# Side-chain changes in a minibinder against coenzyme PQQ synthesis protein D

A leucine on a helix of the target lay at the heart of this site, among nonpolar neighbors, proline-rich loops and several arginines. The target was coenzyme PQQ synthesis protein D from Nitrososphaerota, or possibly one domain of it, and the binder had 73 residues. None of these binders was made or assayed; structures and binding effects alike were computed.

Target sequence: MRLFRRRRPQLPTVSLEEALKMIPVKNPNTESTTTASGEMSVRLRMPRPRGVLQRLLPVPEFRTFILDKVGGFVWENIDGERNVREIANLLVRSFKMTREEAEISLLRYLQMLSTRGLIYLRVEMNREEDQRLNQRG

Starting binder: QYSFSFYTREELEELYRVVSAAYELYRKKGRGGAEFFREVEIDLKEAKKALEEGDLKEAEDAILEADYLFEQQ

Computed backbone of the complex, before any changes:
Amino acid sequence: MRLFRRRRPQLPTVSLEEALKMIPVKNPNTESTTTASGEMSVRLRMPRPRGVLQRLLPVPEFRTFILDKVGGFVWENIDGERNVREIANLLVRSFKMTREEAEISLLRYLQMLSTRGLIYLRVEMNREEDQRLNQRG
Amino acid sequence: QYSFSFYTREELEELYRVVSAAYELYRKKGRGGAEFFREVEIDLKEAKKALEEGDLKEAEDAILEADYLFEQQ
């Protein structure tokens, strides 16, 4: 199954320069495999409710997302160390996009992945206090 | 920056409604002690505030905590 339903992506609330410095990180509860058609299947293990929700609602143990060829390429290059600009550079080389097309499309795609709980975006250049906390985490 | 919301806003709103309905039923039937009712009410108030503020991770945590309290009844 592809992405269940694509929402209209929104541009980030920060400047483009700030957004390009962010570092995407995969949710550690994800697993991925390549489908027979060359698309990528990403499975997210959902938290398991322990009370009334377990008895009253069918809560899925897993949620599956199908990423197309470009999305799968992006996913494979999310390593918790590359920032958005570095991934955009890879897109430019691999898919013959202009830099502007790659940056905007990538940011919109990453926002959609974040909304689905598949990644989060870490800020690399925080104030000194925030950066010290990030080094400990 | 380490935390994720697993559920979307729409899903969290539905989970909130289900836990709230269970709380009201338990209260109507007298199933639970005063401590249980107070703790669930606190969590549900926190969840509602977090949903209104768009803090989905906080809302999720509060809803799942409220849900878990029912296991102890």

That leucine, Leu53, met binder helices 1 and 3, while the binder's N-terminal loop lay along target residues including Asn27, Pro47 and Tyr120. Each mutant was built on the baseline, the best design up to that point, and compared with it.

## Leu15 to Ala

The Leu15 to Ala mutant was predicted to bind on par with the baseline and was not kept. Both side chains reached target Leu53 from helix 1. Elsewhere, binder Glu14 met target Leu57 and binder Glu71 formed a salt bridge with target Arg50, perhaps offsetting the lost bulk.

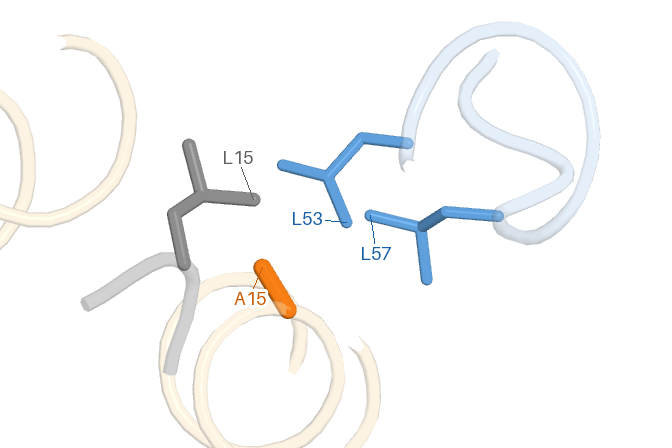
Leu15 to Ala near target Leu53 and Leu57, with the old side chain gray, the new one orange and target residues blue. Only one of the repeated predictions is pictured each time, with dashes for its possible hydrogen bonds; the discussion ignores those that don't recur across predictions.

## Glu11 to Gln

Under Glu11 to Gln, predicted affinity moved downward, and the change was dropped. Glu11, on helix 1, had formed a salt bridge with target Arg63, and the mutant could not be placed reliably. Glutamine is similar in size but neutral, suggesting that the charge mattered.

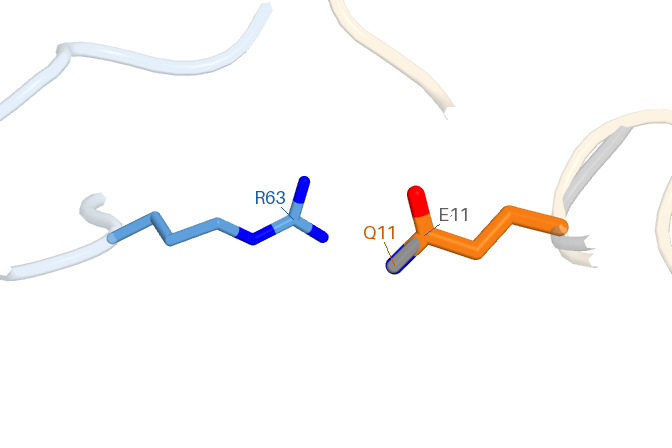
Glu11 to Gln, laid onto the earlier design's pose, with target Arg63.

## Val18 to Ile

Taken on its own, Val18 to Ile appeared binding-neutral in the prediction, so valine stayed. From helix 1, it touched target Leu53, Leu56 and Leu57. Isoleucine lost Leu56 as the binder shifted, so its extra carbon apparently bought no better fit.

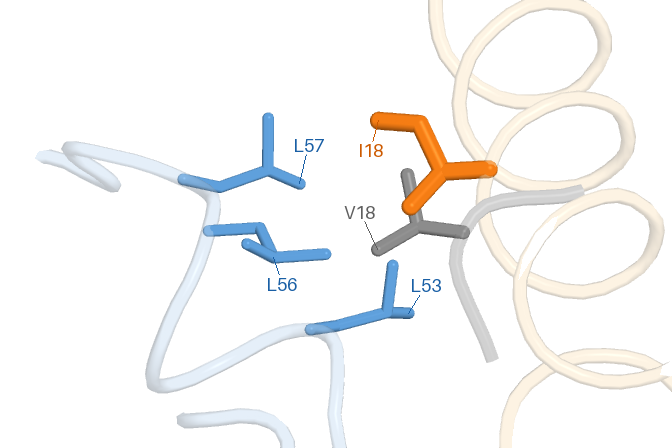
Val18 to Ile with target Leu53, Leu56 and Leu57.

## Phe70 to Trp

With Phe70 to Trp, modelled engagement with the target likely remained steady, and the baseline stood. Both rings rested against target Val52 from helix 3. The binder repositioned, but the larger ring found no new partner.

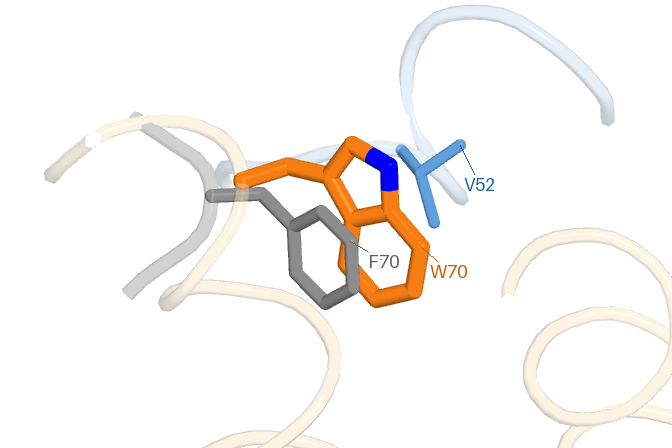
Phe70 to Trp with target Val52.

## Lys29 to Asn and Leu64 to Asn

This mutant's predicted binding matched the baseline's, and neither change was kept. Binder position 29, on helix 1, had no lasting target contact either way. On helix 3, Asn64 gave up leucine's contact with target Pro47. The binder shifted, and its Tyr7 and Asp67 lost hydrogen bonds to the backbone of target Pro47 and Arg50, respectively. The contacts did not explain why these losses were tolerated.

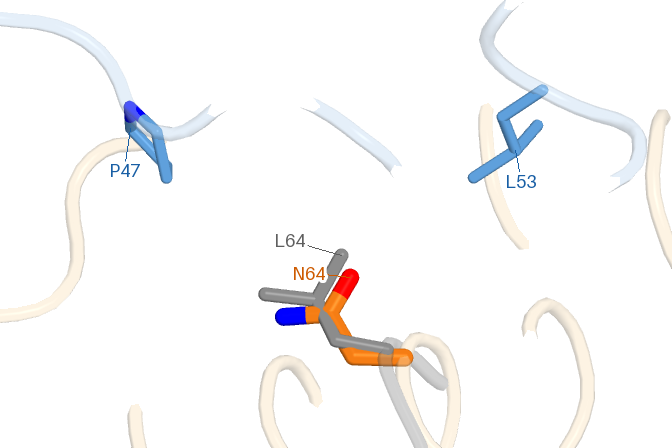
Leu64 to Asn with target Pro47 and Leu53.

## Phe70 to Pro

Phe70 to Pro lowered predicted affinity and was discarded. No dependable binding arrangement emerged. Proline removed the ring that had covered target Val52 and, lacking a backbone NH, may also have disturbed helix 3.

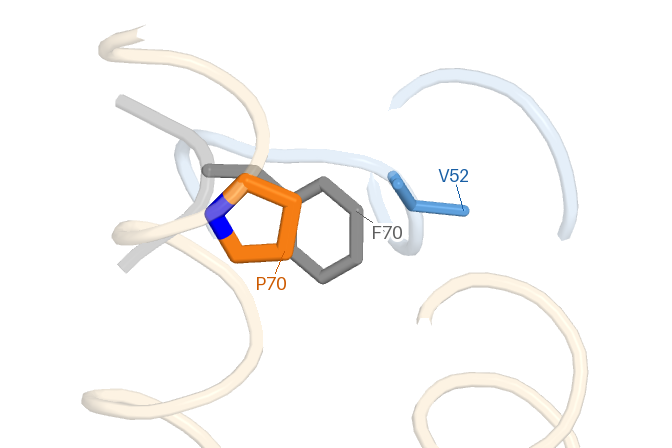
Phe70 to Pro with target Val52.

## Phe6 to Asn and Leu15 to His

Together, these changes appeared to disfavor modelled binding and were set aside. Binder Phe6, in the N-terminal loop, had lain against target Asn29, Leu44 and Pro47, and Leu15 against target Leu53. With both made more polar, the binder's placement became uncertain, but neither change could be singled out.

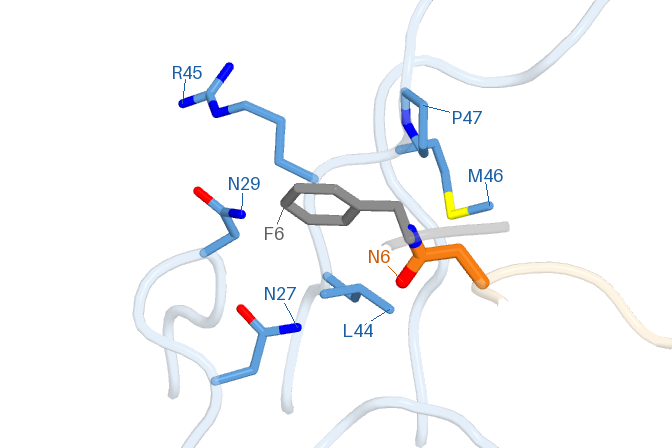
Phe6 to Asn with target Asn27, Asn29, Leu44, Met46 and Pro47.

## Glu11 to Phe and Phe70 to Thr

This mutant's computed engagement likely faded, so the baseline remained. It had no reliable placement. Phe11 could not form a salt bridge with target Arg63, and Thr70 offered target Val52 less nonpolar surface; either might have been responsible.

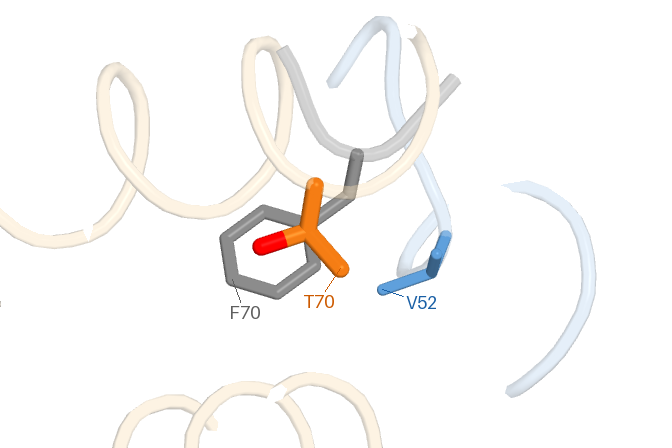
Phe70 to Thr with target Val52.

## Glu11 to Asp and Glu71 to Gln

Predicted binding was weaker than the baseline's, and the pair was dropped. The complex could not be modelled with certainty. Aspartate kept the charge but may have been too short for target Arg63. Glu71, on helix 3, had only grazed target Arg50, Gly51 and Arg55, yet neutralizing it near arginines could also have contributed.

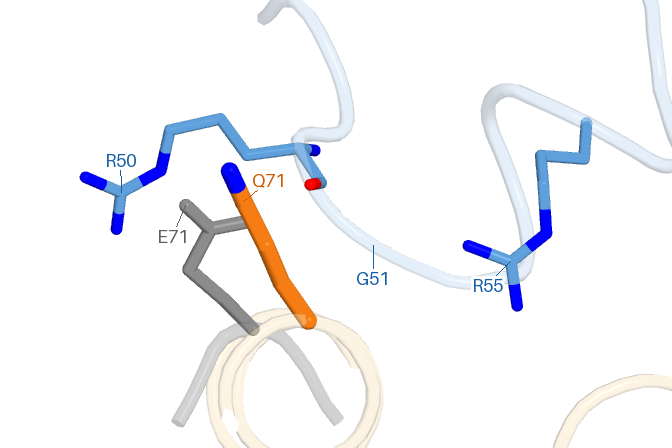
Glu71 to Gln with target Arg50, Gly51 and Arg55.

## Leu15 to Phe and Tyr68 to Gln

Under these changes, predicted affinity moved upward, and the mutant became the baseline. Where leucine had touched only target Leu53, Phe15 also reached Leu57 and Val59, and binder Glu14 gained contact with Leu57. Gln68, on helix 3, kept tyrosine's contact with target Arg50. Broader coverage of the nonpolar patch was a plausible cause, although neither change was tried alone.

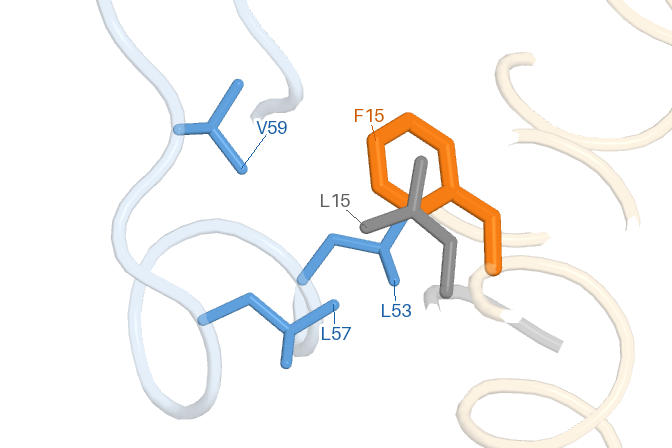
Leu15 to Phe with target Leu53, Leu57 and Val59.

## Tyr2 to Phe and Glu11 to Pro

This pair appeared to disfavor predicted binding strongly and was discarded. No trustworthy placement was found. Tyr2, in the binder's N-terminal loop, had touched target Tyr120 and Arg122, and phenylalanine removed only its hydroxyl. Pro11 eliminated the bridge to target Arg63 and may have strained helix 1, making it the likelier, though unproven, cause.

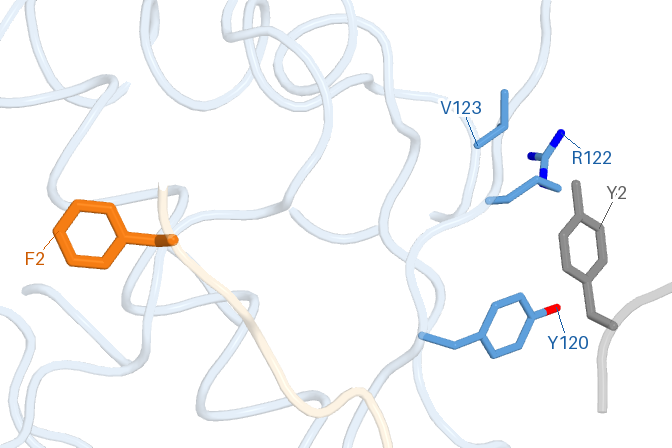
Tyr2 to Phe, laid onto the earlier design's pose, with target Tyr120, Arg122 and Val123.

## Phe15 to Tyr

With Phe15 to Tyr, modelled engagement likely held steady, so phenylalanine stayed. Tyrosine kept target Leu57 but exchanged Leu53 and Val59 for Gln54, a polar neighbor perhaps better suited to its hydroxyl. Binder Asp67 and Gln68 also lost their interactions with target Arg50, without an evident net cost.

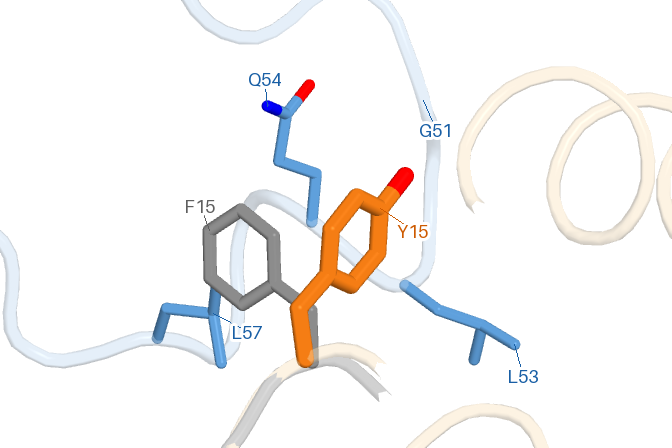
Phe15 to Tyr, with the old binder laid onto the new pose, near target Leu53, Gln54 and Leu57.

## Phe6 to Glu

The Phe6 to Glu mutant was predicted to bind more strongly than the baseline and replaced it. Glutamate lost the ring's contact with target Asn29 but still lay against Leu44, Met46 and Pro47, and added a hydrogen bond to target Asn27. It seemed to suit this mixed surface, offering methylene groups to nonpolar neighbors and a carboxylate to the amide.

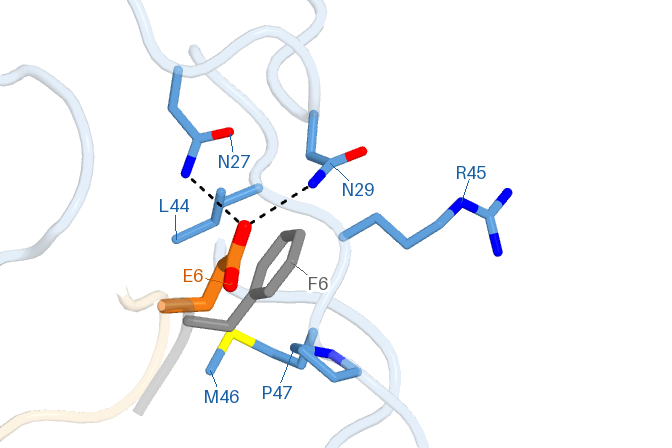
Phe6 to Glu with target Asn27, Asn29, Leu44, Met46 and Pro47.

## Glu60 to Gln

Glu60 to Gln raised predicted affinity and was carried forward. Before and after, this helix 3 residue only brushed target Pro47, so the contacts did not explain the gain.

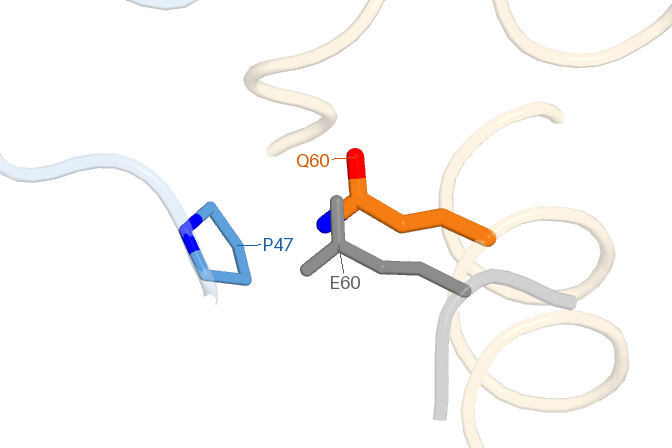
Glu60 to Gln with target Pro47.

## Phe70 to Ile

By itself, Phe70 to Ile appeared to disfavor computed binding and was not kept. Isoleucine scarcely reached target Val52, and binder Val18 lost target Leu56. Binder Glu71 traded target Arg50 for contact with Gly51 and a salt bridge with Arg55, which apparently could not replace the ring.

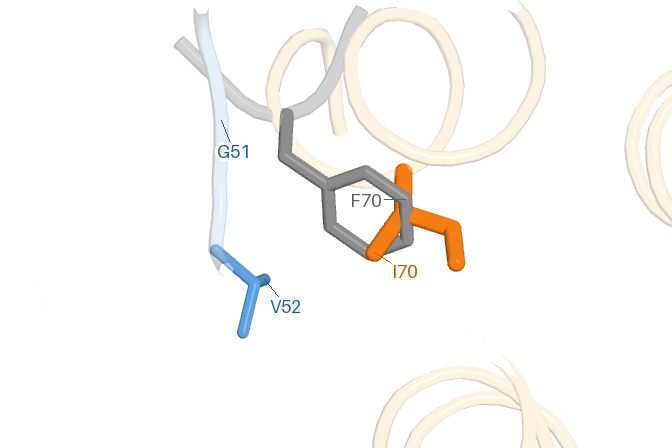
Phe70 to Ile with target Gly51 and Val52.

## Glu14 to Gln and Tyr26 to His

This mutant's predicted engagement likely remained steady, leaving the baseline in place. On helix 1, Gln14 preserved the contact with target Leu57, which evidently needed no charge, while His26 lost tyrosine's faint touch on target Arg55. Binder Val18 also lost target Leu56.

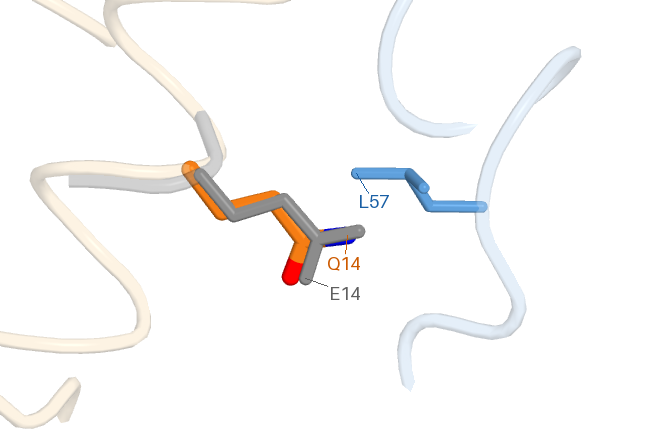
Glu14 to Gln with target Leu57.

## What the predictions favored

The best design combined Phe6 to Glu, Leu15 to Phe, Glu60 to Gln and Tyr68 to Gln. It was predicted to bind far better than the starting binder, with a confidently modelled interface.

Final binder: QYSFSEYTREELEEFYRVVSAAYELYRKKGRGGAEFFREVEIDLKEAKKALEEGDLKEAQDAILEADQLFEQQ

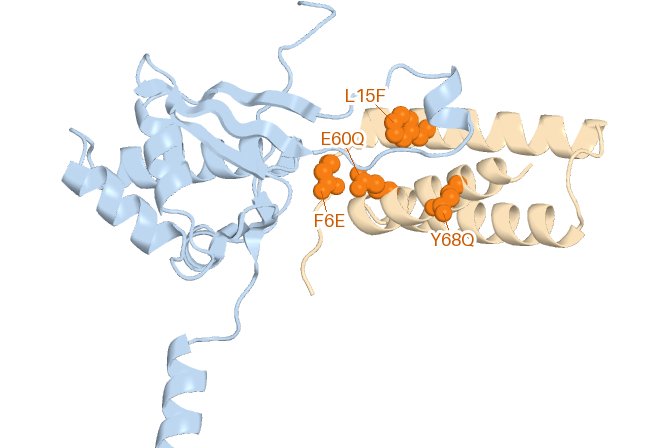
The final complex, with the target pale blue, the binder pale orange and side chains that differ from the start as orange spheres.

The predictions favored glutamate at binder position 11, facing target Arg63; every mutant that replaced it fared worse, although only glutamine was tried alone. They favored an aromatic ring at binder position 70, over target Val52, and another at 15, near target Leu57, where phenylalanine arrived alongside Gln68. Glutamate suited binder position 6, beside target Asn27, and glutamine was preferred at 60 for unclear reasons.

Binder Phe4, Tyr7 and Asp67 were never varied, but in the final model Phe4 lay against target Pro28, Ile119 and Tyr120, Tyr7 hydrogen-bonded to target Pro47, and Asp67 held the target backbone from Arg50 to Leu53. Extra bulk at binder positions 18 and 70 brought no predicted gain. The changes to avoid were removing Glu11, giving up the ring at 70, and placing proline at either helical position.